# A nanobody against the helical face of a bacterial ferritin-like protein

An aspartate stood out on this helical site, its carboxylate paired with two arginines of the starting nanobody. It belonged to the target, a bacterial ferritin-like domain-containing protein. All structures and binding outcomes described here were computed rather than measured.

Target sequence: MPESKTLHELFVDELKDAYDAEKQLVKALRKMSSSATHPDLSDAFATHLEETNGQVAILEEVFEILDMRPRGKHCPGIAGIIEEGNEAMEEIEKSPVLDAALCGGGKRAEHYEIAAYTTLVAMANQLGLSDASERLQAILDQEIATDAKLDVLAEALLPLAAAEGGEEEGEDDEEEQEDEEEAAPAPKKSAAKKATAKKSSKR

Starting nanobody: QVQLVESGGGLVQPRGSLRLSCAASGFTDDPFMMSWYRQAPGKEREMVSTILIRIDVTNYSDSVKGRFTISRDNAKNTVYLHMNSLKPEDTAVYYCNAASRSSNPWGQGTQVTVSS

The two are predicted to dock like this:
């Protein structure tokens, strides 16, 4: 049954939705970083993972401003975007084509968040919650910058995906690529590198 | 032109202190975040500290927490990294990064060497 709600109640519901969305994205960004083969893309996801951890903490400050305990409300919108990214990683082997798909999925996630935080900032301003609004704006600024970074990356990634590299046509077996474009051997062991860079510095 | 100019690196004894500076200029929109990273020889670049300028929220890697402090000159787009209780493992090239809506440049780096 639909209920009457105030703008403040809507703001709180959307804040809980954003909080859950950020927690889901922390997990997704880790997986995307490890699945990306282009080092700049992998690094962009790892960097944004750390920014997203910071955004969770900032949202907790916003809940504190409202005299509320931080609580999430399941965010189906971001869950659907994340599921599409998971499908790409399951269906496409690691390659420049997967990198292009991950970059596009990341961009979809960023635009979802930009819309969400733009709306949250506007609601906070209407409600006179200036301290909350400033914090939400700081998060929004980070999402806009990440979206712009993904545009620059896409310009580099799409030609690589389209070329299939004369040296590696992922579907063609007859071309024994010399994989001497050693860009990848540094991530040495088989696993994700930037996230594992943090892990390897702990070893 | 958008520029980040780092300074203040040098050779220092263990347990000594240094202050790094990073001056940002040429931004068409002011940075909302400034950061320090470092890269030791043979290692990957790692985050050291960040500051979200709008709300003065700072963050530190575990390896420097309690020893390093990031701060900002409110009148300028300049950030500092105050490094205390320096250890040989802090030896690295330190890089400044600034993010605005239109750009996310890096500085050239400044060498910090802590003698063992």
């Amino acid at each position: 049954m639909p209920e009457s709600k105030t703008l403040h109640e809507l703001f709180v519901d959307e804040l809980k939705d954003a909080y859950d969305a950020e927690k889901q994205l922390v997990k997704a960004l880790r997986k995307m970083s490890s699945s990306a083969t282009h080092p700049d893309l992998s690094d962009a996801f790892a960097t944004h993972l750390e920014e997203t951890n910071g955004q969770v903490a900032i949202l907790e400050e916003v809940f504190e401003i409202l005299d509320m305990r931080p609580r999430g409300k399941h965010c189906p919108g971001i869950a659907g975007i994340i599921e599409e990214g998971n499908e790409a990683m399951e269906e496409i082997e690691k390659s420049p084509v997967l990198d292009a798909a991950l970059c596009g999925g990341g961009k979809r996630a960023e635009h979802y968040e930009i819309a969400a935080y733009t709306t949250l900032v506007a609601m906070a301003n209407q409600l006179g919650l200036s301290d909350a609004s400033e914090r939400l704006q700081a998060i929004l600024d980070q999402e806009i910058a990440t979206d712009a970074k993904l545009d620059v990356l896409a310009e580099a990634l799409l030609p690589l995906a389209a070329a299939e590299g004369g040296e590696e046509e992922g579907e063609d077996d007859e071309e024994e690529q010399e994989d001497e474009e050693e860009a990848a051997p540094a991530p040495k062991k088989s696993a994700a590198k930037k996230a594992t860079a943090k892990k390897s510095s702990k070893r | 032109q958008v520029q980040l100019v780092e300074s203040g690196g040098g050779l220092v004894q263990p347990r000594g202190s240094l202050r790094l500076s990073c001056a940002a200029s040429g931004f068409t929109d002011d940075p909302f975040m400034m950061s320090w990273y470092r890269q030791a020889p043979g290692k990957e670049r790692e985050m050291v500290s960040t500051i979200l300028i709008r709300i003065d929220v700072t963050n530190y890697s575990d390896s420097v927490k309690g020893r390093f402090t990031i701060s900002r000159d409110n009148a300028k787009n300049t950030v500092y990294l105050h490094m205390n209780s320096l250890k040989p493992e802090d030896t690295a090239v330190y890089y400044c990064n600034a993010a605005s809506r239109s750009s996310n440049p890096w500085g050239q780096g400044t060498q910090v060497t802590v003698s063992s």

Numbering runs sequentially along each chain, not by an antibody scheme. That aspartate was the target's Asp141, and its binder partners were Arg54 in CDR2 and Arg101 in CDR3. Each variant was built on and compared with the template, the best design at that point.

## CDR2 and the target's Ile58

The predicted outcome of Ile55→Tyr in CDR2 was a loss of binding. The binder's isoleucine had nestled among the target's Ile58, Glu134, Arg135 and Ala138, whereas the variant had no reliable pose. The ring was probably too bulky for that space.

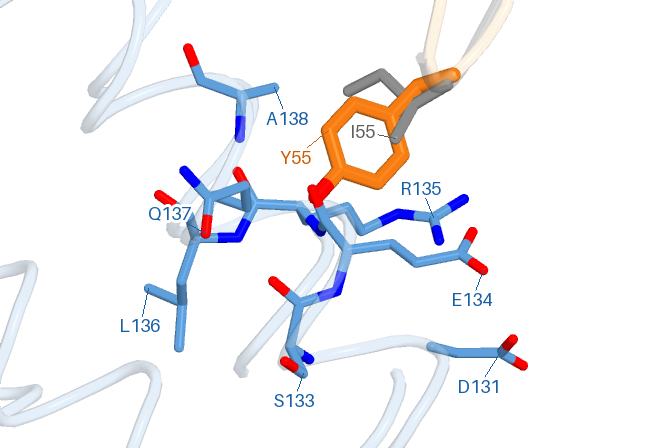
Ile55→Tyr laid onto the earlier pose near the target's Glu134, Arg135 and Ala138, with the old side chain gray, the new one orange and target residues blue. The close-ups each come from a single predicted structure, whose polar contacts are dashed; the text goes by what most predictions agree on, which may be fewer bonds.

Checked in silico, Val57→His in CDR2 looked like an upgrade. Valine had only grazed the target's Glu61, while histidine lay against the target's Ile58, its longer reach apparently adding useful packing. This variant became the template.

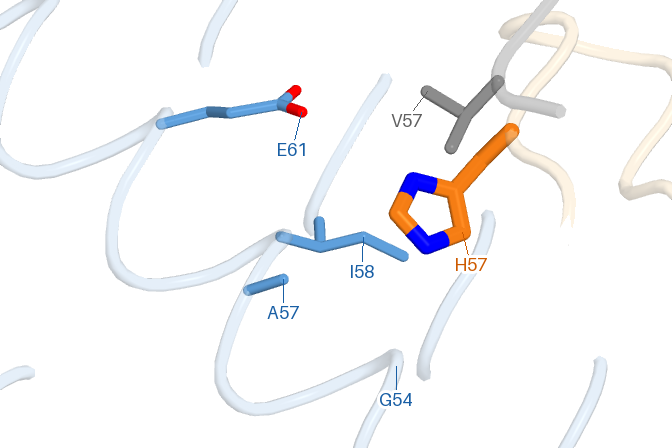
Val57→His beside the target's Ala57, Ile58 and Glu61.

When Leu52→Val was introduced into CDR2, predicted binding improved. Leucine had rested on the target's Gln142, yet valine merely brushed that residue, Ile58 and Ala138. Lighter contact does not itself explain a gain, though a shorter side chain may have let the loop seat better. The replacement was kept.

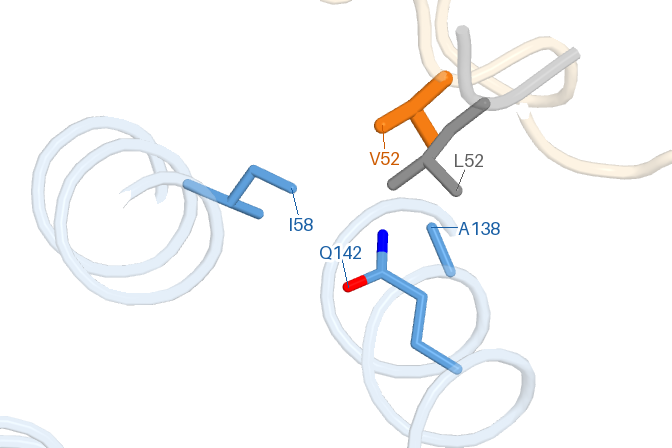
Leu52→Val near the target's Ile58, Ala138 and Gln142.

## The loops around the target's Asp141

With Phe32→Val in CDR1, modelled binding went up. Phenylalanine had covered the target's Asp141, Gln142 and Ala145, and valine retained the first two. Elsewhere, the binder's framework Arg45 gained a salt bridge to the target's Asp43, and the binder's His57 reached the target's Ala57. Removing the ring perhaps let the whole nanobody settle closer. Val32 joined the template.

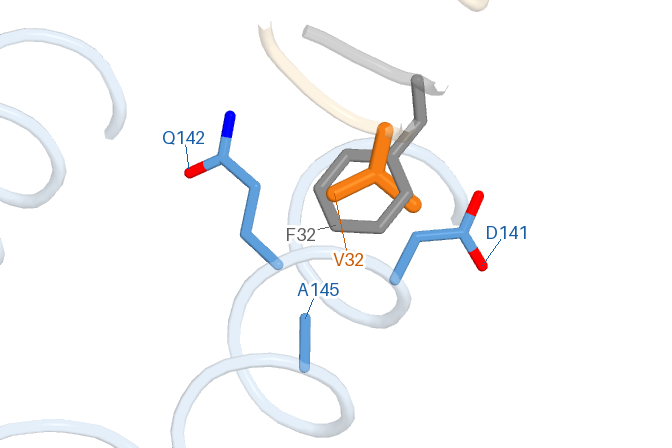
Phe32→Val facing the target's Asp141, Gln142 and Ala145.

Arg101→Tyr was tried in CDR3, and binding held steady in the model. Arginine had formed a salt bridge with the target's Asp141 and leaned on Ile144. Tyrosine packed against both and hydrogen-bonded to the aspartate, seemingly an even trade, although the binder's His57 lost touch with the target's Ala57. The template kept arginine.

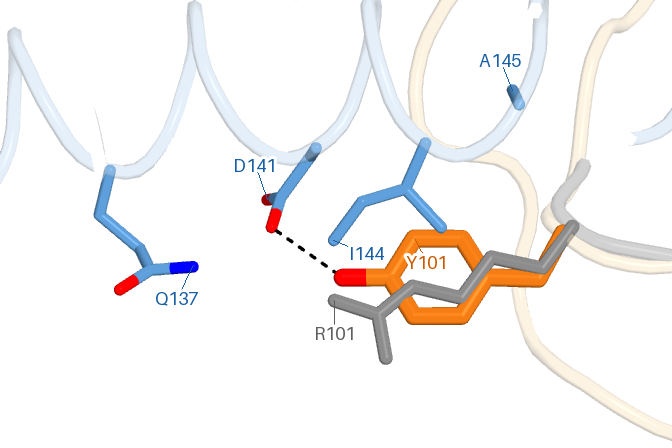
Arg101→Tyr beside the target's Asp141 and Ile144.

The computed verdict on Arg54→Asp in CDR2 was a severely impaired binder. Arginine had bridged the target's Glu134 and Asp141 while lying along Gln137 and Ala138. The new aspartate put a negative charge near the target's Asp141, and the pose shifted. Exchanging two salt bridges for repulsion was the likely cause.

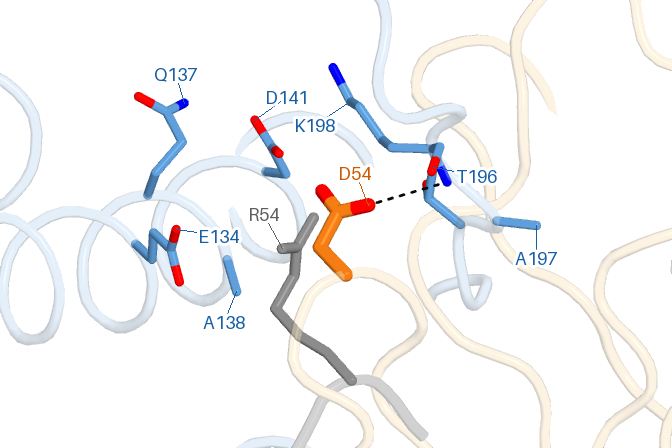
Arg54→Asp with the target's Glu134, Gln137, Ala138 and Asp141.

## CDR3 and the target's Gln142 and Ala145

The predicted result of Ala99→Met in CDR3 was a gain in binding. Alanine had made no consistent contact, but methionine reached the target's Glu51, Gln142 and Ala145, and the binder's Met33 also came to rest on Gln142. The long, flexible side chain appeared to fill empty space between the helices. It was carried forward.

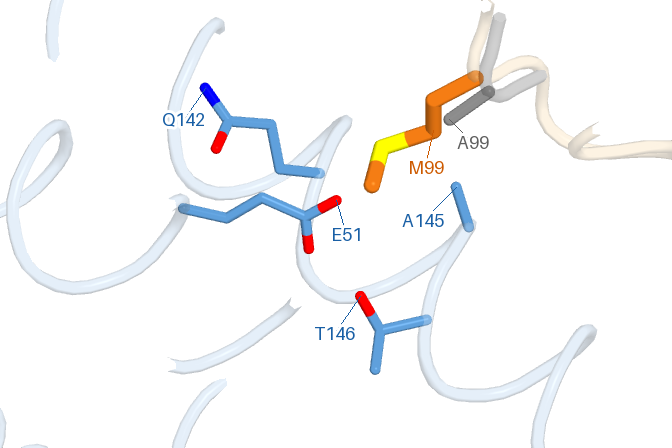
Ala99→Met among the target's Glu51, Gln142 and Ala145.

In silico, Met99→Ser looked like a downgrade. Serine traded the methionine's packing for hydrogen bonds to the target's Glu51 and Lys149. The binder's Val32 and Arg101 gained contact with the target's Ala145, and Arg101 made a backbone hydrogen bond with the target's Lys149. However, the binder's Met33 left the target's Gln142, and the binder's Arg45 and Arg101 lost their salt bridges. The new bonds apparently could not repay those losses, so Met99 stayed.

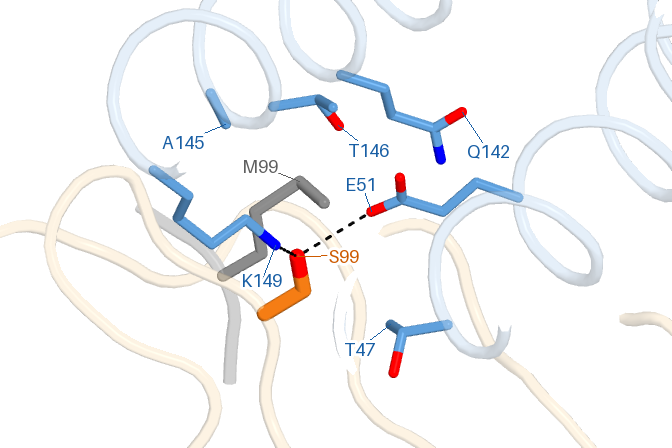
Met99→Ser near the target's Glu51, Gln142, Ala145 and Lys149.

When Arg101→Ser was put into the template, predicted binding was essentially unchanged. Serine gave up the contacts with the target's Asp141 and Ile144 and only skimmed Ala145 and Ala148. This suggested that the Arg101 salt bridge contributed little net energy, as is common for exposed ion pairs. The template stood.

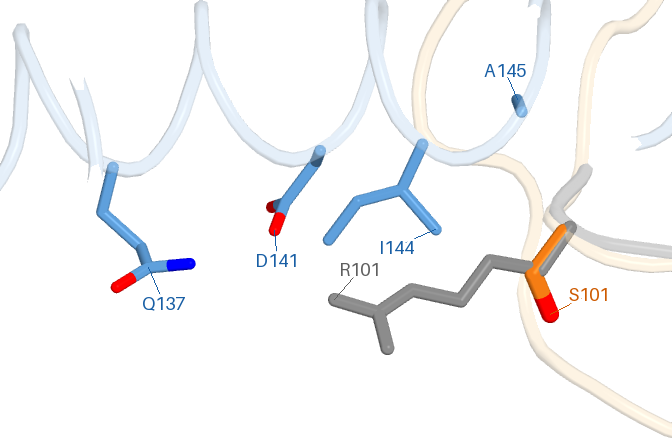
Arg101→Ser near the target's Asp141, Ile144 and Ala145.

## CDR2 over the target's Ala138

With Val52→Leu, which restored the starting residue, modelled binding fell sharply. Where valine had touched lightly, leucine pressed on the target's Ala138 and Gln142. Meanwhile, the binder's Met33 and Met99 both lost the target's Gln142, and the binder's His57 lost the target's Ala57. One extra carbon seemed to prop the interface open at its neighbours' expense.

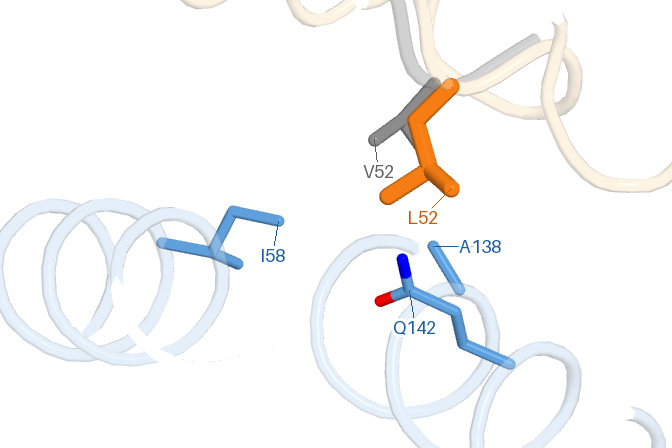
Val52→Leu beside the target's Ile58, Ala138 and Gln142.

Ile55→Phe was tried, and binding dropped steeply in the model. Isoleucine's fit against the target's Ile58, Glu134, Arg135 and Ala138 gave way to an uncertain pose. As phenylalanine lacks tyrosine's hydroxyl, the ring itself was the likely obstacle in both variants.

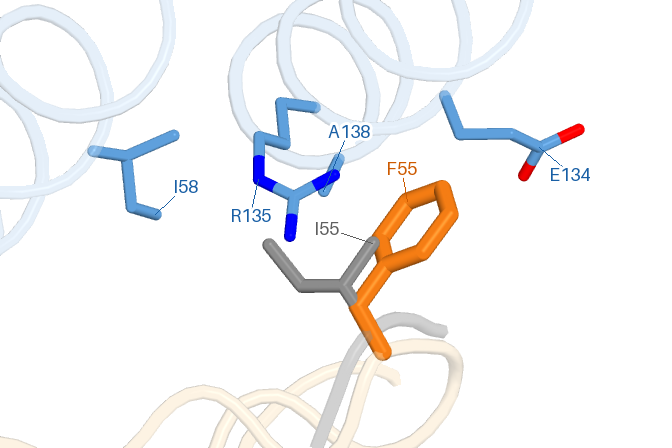
Ile55→Phe laid onto the earlier pose among the target's Ile58, Glu134, Arg135 and Ala138.

Val52→Thr was judged by computation to be a much poorer binder. Of valine's three light contacts, threonine kept only the target's Ile58, and the pose moved. The two side chains are nearly the same shape, so the probable cost was placing a hydroxyl where a methyl had been sheltered.

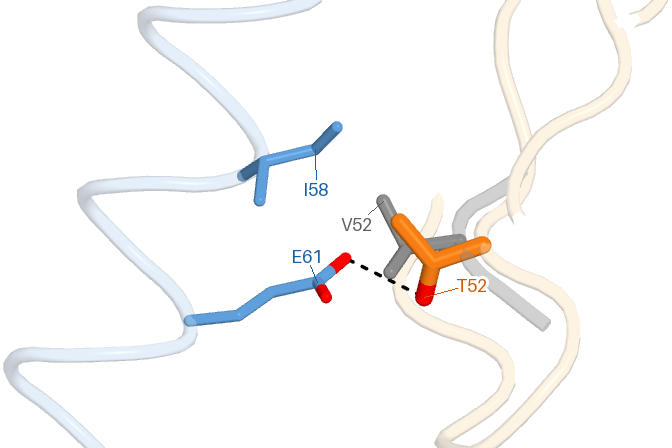
Val52→Thr, with the old binder laid onto the new pose, near the target's Ile58 and Glu61.

The predicted outcome of Val52→Asp was a large loss of binding. Valine had sat close to the target's Ile58, Ala138 and Gln142, but the aspartate variant could not be placed with confidence. A carboxylate would be costly to strip of water there, particularly on so acidic a face. Val52 remained.

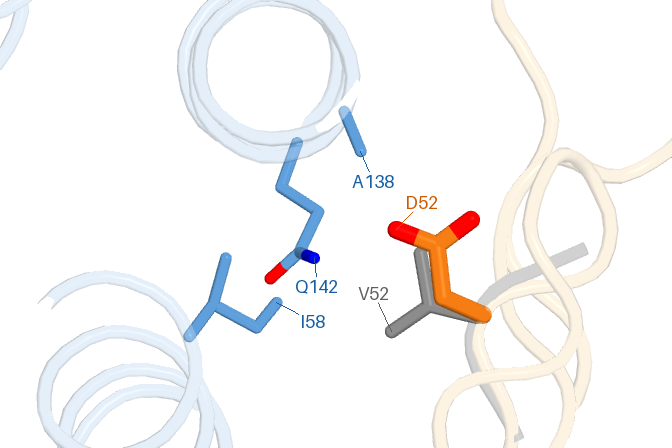
Val52→Asp laid onto the earlier pose near the target's Ile58, Ala138 and Gln142.

## The arginines facing the target's Asp141

Checked in silico, Arg101→Ile looked like a major downgrade. In place of arginine's contacts with the target's Asp141 and Ile144, there was no dependable pose. Losing the salt bridge could hardly account for this, since tyrosine and serine had been tolerated. The contacts left the cause open, though a branched, wholly nonpolar side chain may have suited the loop poorly.

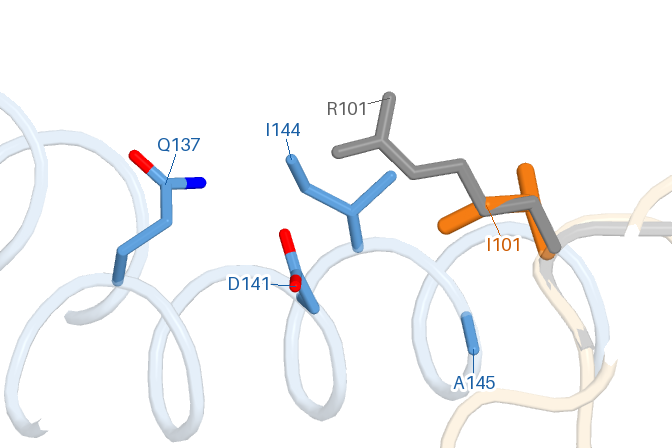
Arg101→Ile laid onto the earlier pose beside the target's Asp141 and Ile144.

When Arg54→Val was introduced, predicted binding declined heavily. Valine lost both salt bridges and packed only on the target's Glu134, while the binder's Ile55 and His57 slipped off the target's Ala138 and Ala57, respectively. Because even a neutral replacement fared so badly, arginine's own charge and reach seemed to matter. The template kept Arg54.

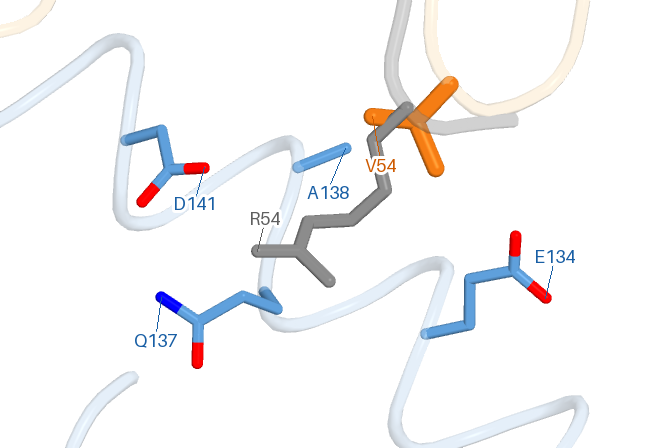
Arg54→Val facing the target's Glu134, Gln137, Ala138 and Asp141.

## The assembled interface

The best design carried Phe32→Val/Leu52→Val/Val57→His/Ala99→Met. It was predicted to bind far better than the starting nanobody, with a confidently modelled interface.

Final nanobody: QVQLVESGGGLVQPRGSLRLSCAASGFTDDPVMMSWYRQAPGKEREMVSTIVIRIDHTNYSDSVKGRFTISRDNAKNTVYLHMNSLKPEDTAVYYCNAMSRSSNPWGQGTQVTVSS

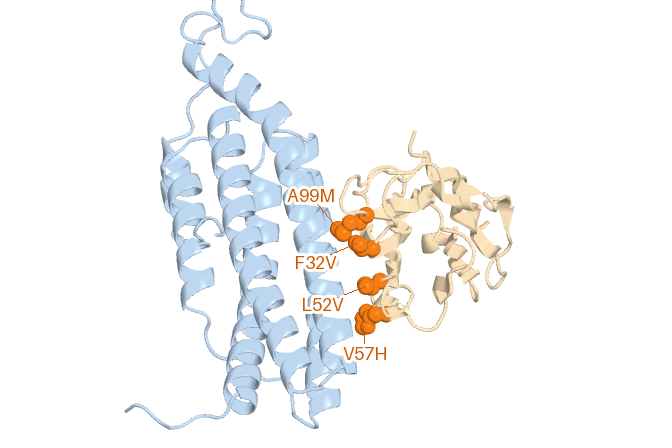
The final complex, with the target pale blue, the binder pale orange and the side chains that differ from the start as orange spheres.

The predictions favored a binder anchored by CDR2, with Arg54 spanning the target's Glu134 and Asp141 and Ile55 fitted between the target's Ile58 and Ala138. They favored small nonpolar valines at binder positions 32 and 52, and longer side chains where there was room. The binder's Met99 lay across the target's Glu51, Gln142 and Ala145, and the binder's His57 packed on the target's Ala57 and Ile58 and hydrogen-bonded to Glu61 in the final model. Binder position 101 was more forgiving, accepting arginine, tyrosine or serine.

On the binder, the predictions argued against aromatic rings at 55, phenylalanine at 32, an acidic or short nonpolar residue at 54, a larger or polar residue at 52, a small residue at 99, and isoleucine at 101.